User: One arginine catches my eye on this face of HypA, a bacterial hydrogenase maturation factor. It sits in a loop beside two strands, and several residues of an antibody Fv's light chain crowd around it. What holds the two together at the start?
Target, HypA: MHELSITQSIVEACNERAAGARVLRVTLEVGSLSCVMPDALRFCYEVVCEGTPLQGSTLEIIRIPGLSRCHDCGATVQMDDLLSSCHCGSINLERPRGGDQLRIKSMEIEEAA
Starting binder, heavy then light variable domain: VH: EVKLLESGPGLVAPSESLSITCTISGFTHGLSRESWIRQPPGKGLEWLGVIHFDGEIYFNSLFKSRLSITRDNSKSQVFLEMDSLQTDDTAMYYCAKHPILTEESYWGQGTSVTVSS VL: EIVMTQSPKFMSTSIGDRVNITCKATQNVLYYVTWYQQKPGQSPQALIFLVSNLETGVPARFTGSGSGTDFTLTINNVKSEDLADYFCLQDDSSSQTFGSGTKLEIK

Here is the predicted structure of the unmutated complex.
Amino acid sequence: MHELSITQSIVEACNERAAGARVLRVTLEVGSLSCVMPDALRFCYEVVCEGTPLQGSTLEIIRIPGLSRCHDCGATVQMDDLLSSCHCGSINLERPRGGDQLRIKSMEIEEAA
Amino acid sequence: EVKLLESGPGLVAPSESLSITCTISGFTHGLSRESWIRQPPGKGLEWLGVIHFDGEIYFNSLFKSRLSITRDNSKSQVFLEMDSLQTDDTAMYYCAKHPILTEESYWGQGTSVTVSS
Amino acid sequence: EIVMTQSPKFMSTSIGDRVNITCKATQNVLYYVTWYQQKPGQSPQALIFLVSNLETGVPARFTGSGSGTDFTLTINNVKSEDLADYFCLQDDSSSQTFGSGTKLEIK
């Protein structure tokens, strides 16, 4: 998965929604179990935004955990990565659900008129 | 103006295969998931499977052995194939598009498939 | 395997009434719940995403609430155009589970 092309898609979508307005902030939800790397996104974002209405905008990334169930104690486990363990100490976890989204949560724009 | 249009055979004999094409227009940005859902006459919605932007495919476990989902991005088309149809596979079949960069979901009008001898 | 138990299956109401439709999930689904409306002869249309956010063009008399396993769609001031089937959906990106549906009729 190429973070550069993902970033290009994000900036294109944001630019279309802004409809000519200057963008101040973009907030993304990025799943914690996703192969999309936040640091790579941040780097690409600075580069891709040059010369666009998003230039100089802030990128905020919110991490969304996956959910699993512990096979040993039955508790729900919020997984921030695939190495997570249960509070009971178990690593015997169900295959996680979710944690792989990529979504534009919100956008702050400068009012033009 | 994202629009989805399902195109299928209408009538299928028992034990035969089903092929449905979803043609997507008006979507020019970003990445999405495409899912297949069916609705038997007078009943609720039944998810069949989904294909992600990176090509990863997930199926409803009840249908996994009979389903295939493929996508041709150059034609903006997604394909559903289902084997060994029986009369209880009679339903309206929908494709849906879930852009991963927006909150909106887009549905086609559906295509009716009747499995009859 | 997540099951979404939706109730009631059928509801008959009057214009101006308030209607509550509930969905219970067998496991915690966080906030990944969408409510759909399906009018007779039409494909489903999303009303509310991520539990409580209205889709563009949806009247404010529709509201969604809940978290974790218990979710509610509320229709305030029911209107004749609200005659439809209503479905909840859990969508965790790798699977989708629909509730069984609620048929809303207007007296």
């Amino acid at each position: 998965m190429h973070e550069l092309s993902i970033t290009q898609s994000i900036v294109e979508a944001c630019n279309e929604r802004a409809a000519g307005a200057r963008v101040l902030r973009v907030t993304l939800e990025v799943g914690s179990l996703s192969c999309v790397m936040p640091d790579a996104l941040r780097f690409c974002y600075e580069v891709v935004c040059e010369g666009t209405p998003l230039q100089g905008s802030t990128l905020e990334i919110i991490r969304i955990p996956g959910l699993s169930r512990c096979h040993d104690c039955g508790a729900t486990v919020q997984m921030d990565d695939l190495l997570s363990s249960c509070h009971c100490g178990s690593i015997n976890l169900e295959r996680p659900r979710g944690g792989d989204q990529l979504r534009i949560k919100s956008m702050e724009i400068e009012e033009a008129a | 103006e994202v629009k989805l249009l399902e195109s299928g055979p209408g009538l299928v004999a028992p034990s035969e295969s089903l092929s449905i094409t979803c043609t997507i227009s008006g979507f020019t940005h970003g990445l999405s998931r495409e899912s297949w859902i069916r609705q038997p006459p007078g009943k609720g919605l039944e998810w069949l499977g989904v294909i992600h932007f990176d090509g990863e495919i997930y199926f409803n476990s009840l249908f996994k052995s009979r389903l295939s989902i493929t996508r041709d991005n150059s034609k903006s088309q997604v394909f559903l194939e289902m084997d060994s149809l029986q009369t209880d596979d009679t339903a309206m079949y929908y494709c849906a598009k879930h852009p991963i960069l927006t909150e909106e979901s887009y549905w086609g009008q559906g295509t009716s498939v009747t499995v009859s001898s | 395997e997540i099951v979404m138990t939706q109730s009631p299956k059928f509801m008959s109401t009057s214009i101006g009434d308030r209607v509550n439709i509930t969905c219970k999930a067998t496991q915690n689904v966080l906030y990944y719940v969408t409510w759909y409306q399906q009018k007779p002869g039409q494909s489903p249309q999303a009303l509310i995403f991520l539990v409580s956010n209205l889709e563009t063009g949806v009247p404010a008399r529709f509201t969604g609430s809940g978290s974790g396993t218990d979710f509610t769609l509320t229709i305030n001031n029911v209107k004749s155009e609200d005659l439809a089937d209503y479905f909840c959906l859990q969508d965790d990106s790798s699977s989708q589970t629909f509730g069984s549906g609620t048929k809303l009729e207007i007296k």

Expert: That arginine is the target's R97, with numbering running straight along each chain. Everything here, structures and outcomes alike, is computed from a model's score of the interface; none of it is measured. In the starting model, light-chain I2, Q27, N28 and D92 all touch R97. Light-chain Y32 meets the target's I64 and Q101, and Y31 hydrogen-bonds to its E29. The heavy chain covers the other side: I100 and L101 lie against the target's S9, I10, L102 and I104, L31 against I6, and H29 hydrogen-bonds to E16.

User: Start beside R97. Will light-chain Q27L/L50F let the binder engage the target more strongly?

Expert: No, less strongly, by prediction. Q27 hydrogen-bonds to the target's R97, while L50 only grazes R103. The model doesn't settle where the new side chains go. Leucine can't make a side-chain hydrogen bond, which may be part of the cost.

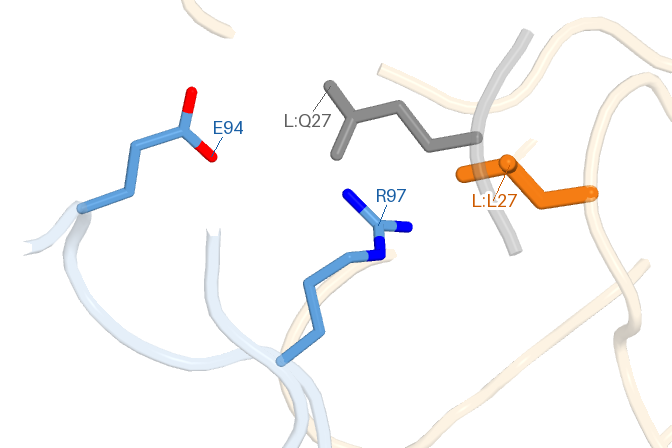
Light-chain Q27L near the target's E94 and R97, with the old side chain gray, the new one orange and the target blue. The close-ups each come from a single predicted structure, whose polar contacts are dashed; a bond that most other predictions lack is treated as absent in the text.

User: With respect to the target, does the heavy-chain L31Y/F53W, light-chain N28R/Y32H variant bind more tightly than the parent?

Expert: No; binding is predicted to be weaker. In the parent, heavy-chain L31 covers the target's I6, and F53 has no lasting contact. Light-chain N28 touches L67 and hydrogen-bonds to R97 through its backbone, and Y32 meets I64 and Q101. The candidate's own contacts can't be read reliably. One likely problem is the arginine at 28, which brings positive charge toward the target's R97.

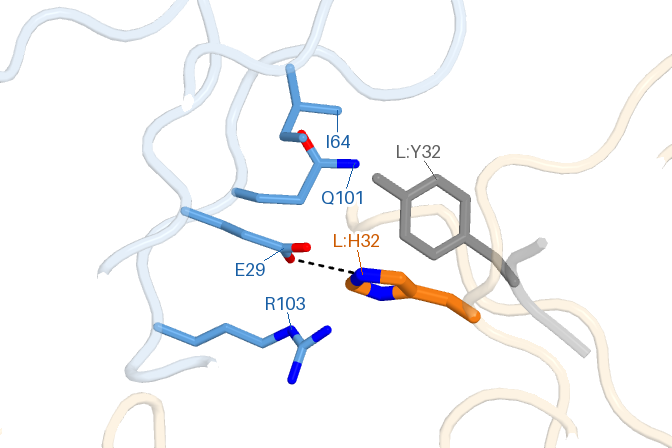
Light-chain Y32H near the target's E29, I64, Q101 and R103.

User: Would heavy-chain G30P/L31H/I100V with light-chain Y32I strengthen how the binder grips the target?

Expert: No, it weakens the predicted grip, and by a lot. Heavy-chain L31 and I100 rest on the target's I6 and L102, while G30 touches nothing steadily. Light-chain Y32 both packs against Q101 and hydrogen-bonds to it. The new placement is uncertain, but isoleucine at 32 has neither an aromatic ring nor a side-chain hydrogen bond to offer, a plausible share of the loss.

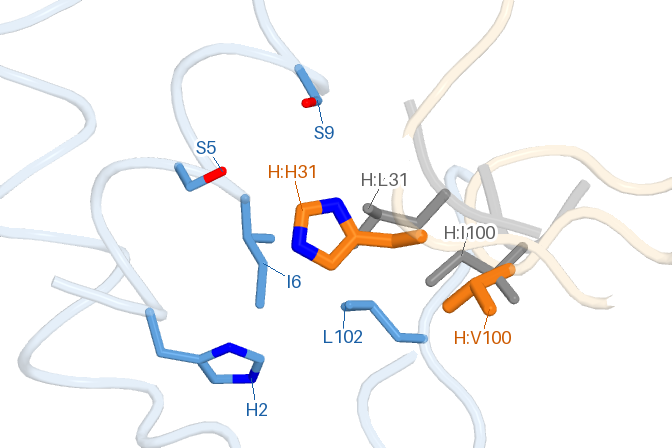
Heavy-chain I100V and L31H near the target's H2, S5, I6, S9 and L102.

User: If I introduce heavy-chain L101K/T102E and light-chain Y32W/L50R, does binding go down?

Expert: Yes, the model has it dropping a long way. Heavy-chain L101 sits among the target's S9, I10 and I104, and T102 lies at the edge of contact with R17. On the light chain, Y32 holds Q101 and I64, and L50 is only marginally near R103. No trustworthy new contacts emerge. The lysine probably hurts, since it puts a charge where leucine meets two isoleucines.

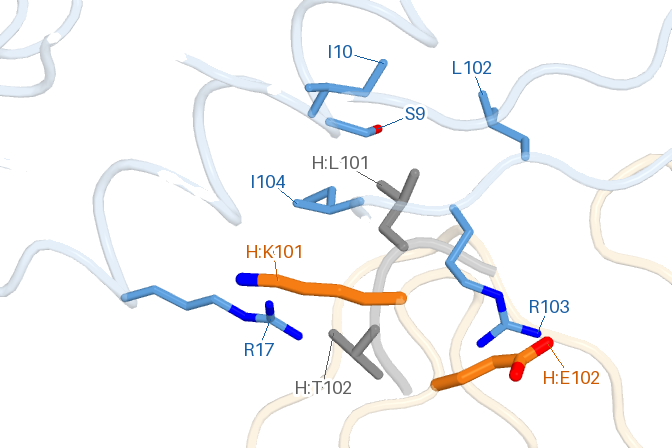
Heavy-chain L101K and T102E, laid onto the earlier design's pose, near the target's S9, I10, R17, L102, R103 and I104.

User: Will light-chain V29T/D92N let the binder engage the target more strongly?

Expert: No, less strongly, according to the prediction. D92 lies against the target's R97, and V29 only skirts the same residue. The model leaves the candidate's contacts unresolved. Asparagine is close to aspartate in size but has no negative charge to set against the arginine, which may explain the fall.

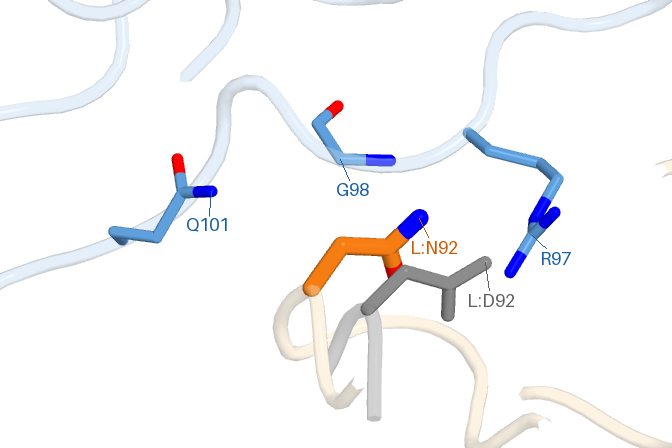
Light-chain D92N near the target's R97, G98 and Q101.

User: Does the variant with heavy-chain I100L and light-chain N28S/Y32F bind the target more tightly than the parent?

Expert: No; the expected binding is weaker. Heavy-chain I100 covers the target's L102, light-chain N28 reaches L67 and R97, and Y32 contacts I64 and Q101. Where the replacements settle is unclear. Phenylalanine keeps tyrosine's ring but lacks its hydroxyl, so the side-chain hydrogen bond to Q101 can't persist. That may contribute, though three changes arrive together.

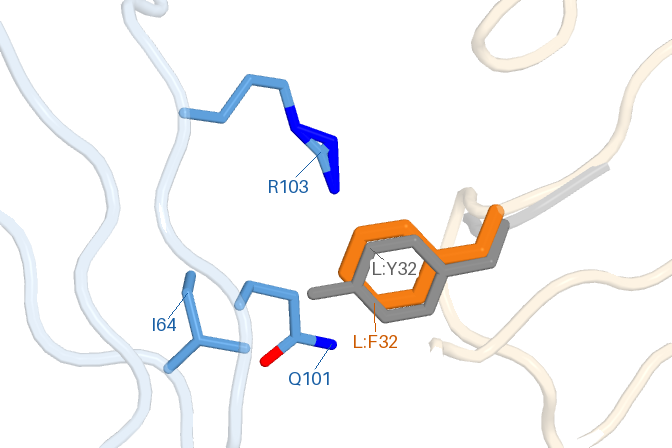
Light-chain Y32F near the target's I64, Q101 and R103.

User: Would heavy-chain G30A/F53A with light-chain Y32F/L50I strengthen the grip?

Expert: No, it weakens the modelled grip. Heavy-chain G30 and F53 have no steady target contact to lose, and light-chain L50 comes only marginally near R103. Y32, with its packing and hydrogen bond to the target's Q101, is the one substantial contact being altered. Losing its hydroxyl is again a reasonable suspect, but the candidate's pose is too uncertain to confirm it.

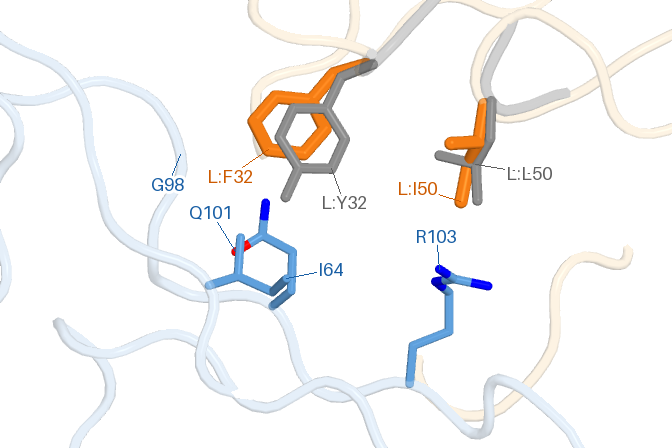
Light-chain Y32F and L50I near the target's I64, G98, Q101 and R103.

User: If I introduce heavy-chain G30L/L101G/E103W and light-chain D92N, does binding go down?

Expert: Yes, predicted binding drops sharply. Heavy-chain L101 fills the space by the target's S9, I10 and I104; E103 is just within reach of R103, and G30 makes no lasting contact. Light-chain D92 meets R97. The new contacts can't be made out. Glycine has no side chain to cover those isoleucines, so part of the loss may lie there.

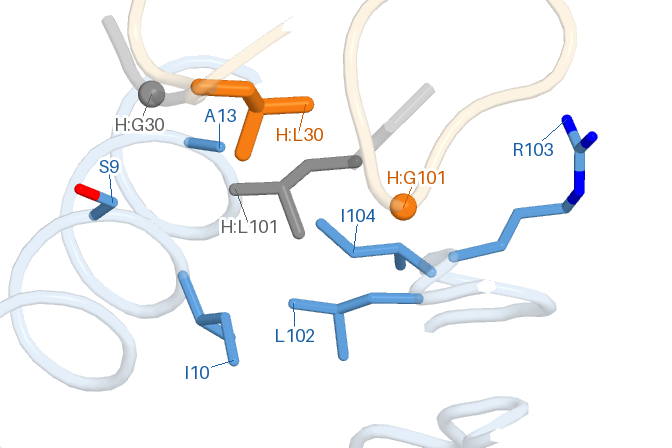
Heavy-chain L101G and G30L, laid onto the earlier design's pose, near the target's S9, I10, A13, L102, R103 and I104.

User: Will heavy-chain H52S with light-chain Y31D let the binder engage the target more strongly?

Expert: No, about as strongly, in the model's estimate, so the parent stays. Heavy-chain H52 has only a glancing contact with the target's D100, and serine has none that lasts. Light-chain Y31 gives up its hydrogen bond to E29, unsurprisingly, as aspartate shares that residue's negative charge. The contacts don't show why this loss costs so little.

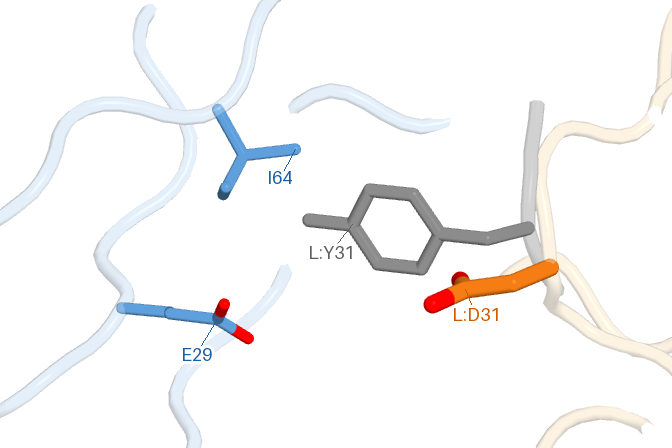
Light-chain Y31D near the target's E29 and I64.

User: Does the heavy-chain H29S/G30K/I100V, light-chain S95P variant bind more tightly than the parent?

Expert: No; binding is predicted to be weaker. Heavy-chain H29 hydrogen-bonds to the target's E16 and I100 lies on L102, whereas G30 and light-chain S95 lack steady contacts. The candidate's arrangement stays unresolved. Valine is smaller than isoleucine and may cover L102 less well, but the changes can't be separated.

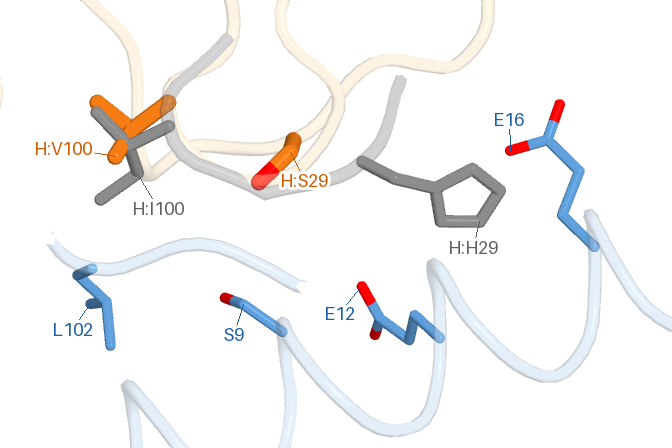
Heavy-chain I100V and H29S near the target's S9, E12, E16 and L102.

User: Would heavy-chain I100F/L101I with light-chain Y32L/D92V strengthen how the binder holds the target?

Expert: No, the computed hold weakens greatly. All four parent residues are in contact: heavy-chain I100 with the target's L102, L101 with S9, I10 and I104, light-chain Y32 with I64 and Q101, and D92 with R97. The replacements have no dependable placement. Valine at 92 offers R97 no charge, one likely loss among several.

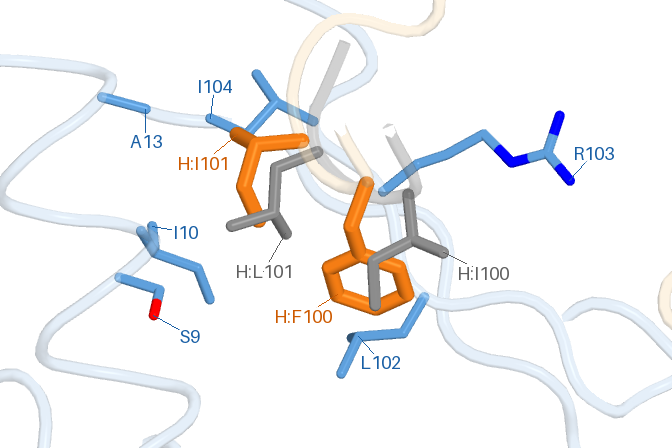
Heavy-chain L101I and I100F near the target's S9, I10, A13, L102, R103 and I104.

User: If I introduce heavy-chain T102N and light-chain N28Q, does binding go down?

Expert: No, predicted binding goes up, by a large margin, and both changes carry forward into a new parent. Heavy-chain T102 skims the target's R17; N102 skims R103 and I104 instead. Light-chain Q28 keeps the backbone hydrogen bond to R97 but packs on T76 rather than L67. Elsewhere, heavy-chain I100 gains R103 and light-chain Y31 packs on E29, while Q27 loses its hydrogen bond to R97. Glutamine's extra length may help it reach T76, yet these modest shifts don't fully explain so large a gain.

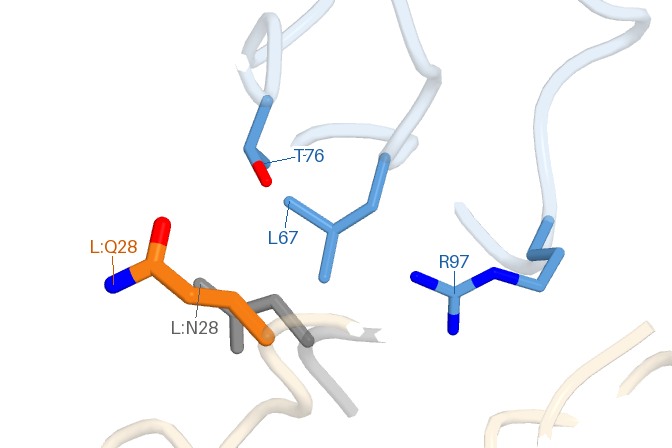
Light-chain N28Q near the target's L67, T76 and R97.

User: From that new parent, will heavy-chain H29S/R33E/E103G with light-chain Y32G let the binder engage the target more strongly?

Expert: No, far less strongly, by prediction. One exchange looks favorable: heavy-chain R33 sits near the target's R103 with like charge, and E33 forms a salt bridge there. S29 also keeps a hydrogen bond to E16, though H29's packing on E12 and E16 goes. Against that, G103 loses E103's salt bridge with R17, and light-chain G32 loses Y32's contacts with E29, Q101 and R103. Glycine has no side chain to replace either, so those losses probably outweigh the new salt bridge.

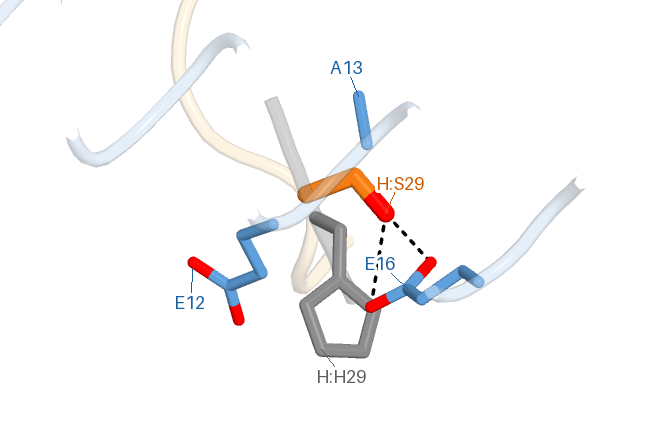
Heavy-chain H29S near the target's E12, A13 and E16.

User: Does the heavy-chain F53Y/N102T/E104D variant bind the target more tightly than the parent?

Expert: Yes, it is predicted to bind more tightly, and it becomes the parent. Y53 keeps F53's packing on the target's L102 and adds a side-chain hydrogen bond to that residue's backbone, which tyrosine's hydroxyl makes possible. T102 restores the original residue, now packing on R103 and pairing backbone to backbone with I104. Position 104 has no steady contact before or after, and heavy-chain T28 gains a hydrogen bond to E16. The separate contributions remain unknown.

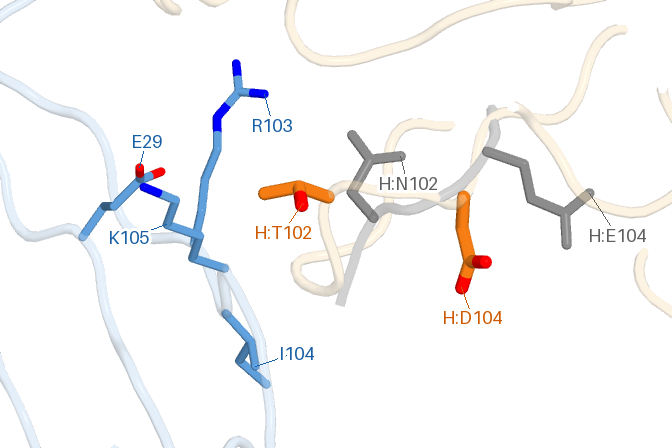
Heavy-chain N102T and E104D near the target's E29, R103, I104 and K105.

User: Would heavy-chain T28K with light-chain L30R/S93D/Q96R strengthen how the binder grips the target?

Expert: Yes, it strengthens the predicted grip, and all four changes carry forward. Light-chain R30 keeps L30's packing on the target's L67 and adds a side-chain hydrogen bond to the backbone of P65. D93 trades S93's hydrogen bond to D100 for a salt bridge with R103, and still packs on Q101. Heavy-chain K28 gives up T28's hydrogen bond to E16 and stays only marginally close, while light-chain position 96 has no steady contact either way. Opposite charges at 93 and R103 are a likely help, but not an isolated one.

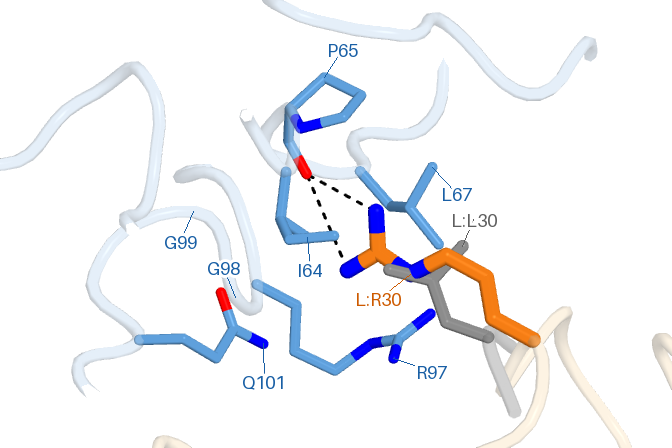
Light-chain L30R near the target's I64, P65, L67, R97, G98, G99 and Q101.

User: On this parent, if I introduce heavy-chain Y53F/T102I and light-chain Q28H, does binding go down?

Expert: Yes, the model predicts a large drop. Heavy-chain F53 still covers the target's L102 and adds M1. I102 packs on R103 but loses both of T102's hydrogen bonds with I104, one through the backbone and one through the side chain. Light-chain H28 keeps the backbone bond to R97 but not the packing on L67. Heavy-chain I100 also loses its backbone pairing with I104. Isoleucine's side chain can't hydrogen-bond, which accounts for part of the change at 102 and perhaps some of the drop.

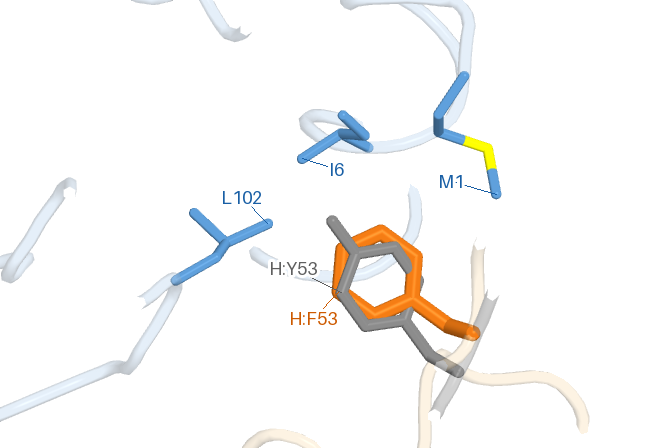
Heavy-chain Y53F near the target's M1, I6 and L102.

User: Will light-chain Q28V/R30Q/Y32K/S95D let the binder engage the target more strongly?

Expert: No, far less strongly, as modelled. Q28 and R30 both pack on the target's L67, with further hydrogen bonds to R97 and to the backbone of P65. Y32 contacts E29, Q101 and R103, and S95 barely reaches R97. The replacements can't be placed with confidence. Lysine at 32 loses the aromatic ring and adds positive charge near R103, a plausible part of the penalty.

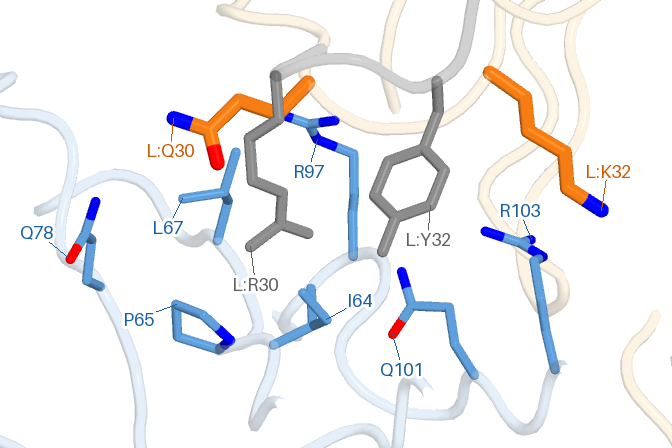
Light-chain R30Q and Y32K near the target's I64, P65, L67, Q78, R97, Q101 and R103.

User: Does the heavy-chain H29S/D104E, light-chain R30L/D93S variant bind more tightly than the parent?

Expert: No; predicted binding is far weaker. Heavy-chain S29 only skirts the target's E12, where H29 packs on E12 and E16. E104 loses D104's salt bridge with R17, even though the charge is the same. Light-chain L30 keeps L67 but not the bond to P65's backbone, and S93 swaps the salt bridge with R103 for a hydrogen bond to D100. Heavy-chain K28 gains a salt bridge with E16, but I100 and T102 lose their backbone bonds with I104. Serine's lack of charge at 93 is one probable cost among several.

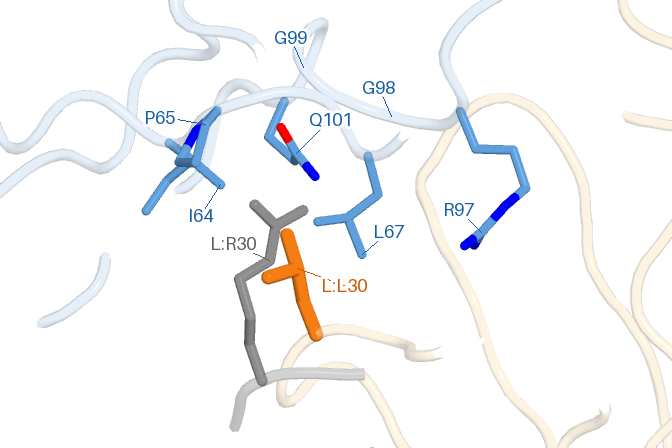
Light-chain R30L near the target's I64, P65, L67, R97, G98, G99 and Q101.

User: Which design stands at the end, and what does this target want from a binder?

Expert: The best by prediction is the parent those last candidates start from, the one that gains heavy-chain T28K and light-chain L30R/S93D/Q96R. It also carries heavy-chain F53Y/E104D and light-chain N28Q, with heavy-chain T102 back to its original residue.
Final binder, heavy then light variable domain: VH: EVKLLESGPGLVAPSESLSITCTISGFKHGLSRESWIRQPPGKGLEWLGVIHYDGEIYFNSLFKSRLSITRDNSKSQVFLEMDSLQTDDTAMYYCAKHPILTEDSYWGQGTSVTVSS VL: EIVMTQSPKFMSTSIGDRVNITCKATQQVRYYVTWYQQKPGQSPQALIFLVSNLETGVPARFTGSGSGTDFTLTINNVKSEDLADYFCLQDDDSSRTFGSGTKLEIK

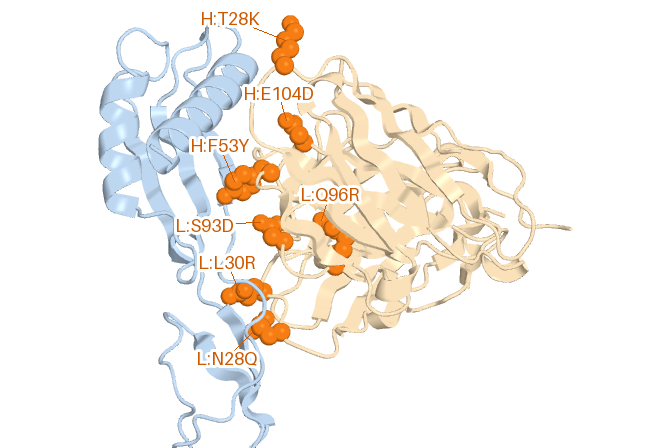
The whole final complex, with the target pale blue, the binder pale orange and the side chains that differ from the start as orange spheres.

The predictions favor three kinds of chemistry. First, the target's arginines want acidic partners. Light-chain D91 and D93 pair with R103, D92 with R97, and heavy-chain E103 and D104 with R17. Candidates that neutralize 92, 93 or 103 all fall, and so does the one that lengthens D104 to glutamate.

Second, the target's I10, L102 and I104 want a snug hydrophobic cover from heavy-chain I100 and L101. Polar, missing or merely reshaped side chains there all appear in weaker candidates. Next to them, tyrosine suits 53 and threonine suits 102, where its hydrogen bonds with I104 accompany the better designs.

Third, the light chain needs side chains that combine packing with hydrogen bonding. Y32 is the clearest case: no replacement tried there, aromatic, aliphatic, charged or glycine, appears in an improved candidate. Q28 and R30 serve the edge around L67, P65 and R97. Arginine works at 30, yet added positive charge at 28, 32 or 50 comes only with losses.

It also seems wise to keep heavy-chain H29, and G30 despite its lack of steady contacts. Light-chain Y31 and heavy-chain H52 look more forgiving, at least in the starting design. Most of these changes are tested in company, so each lesson is a lean in the predictions, not proof about a single residue.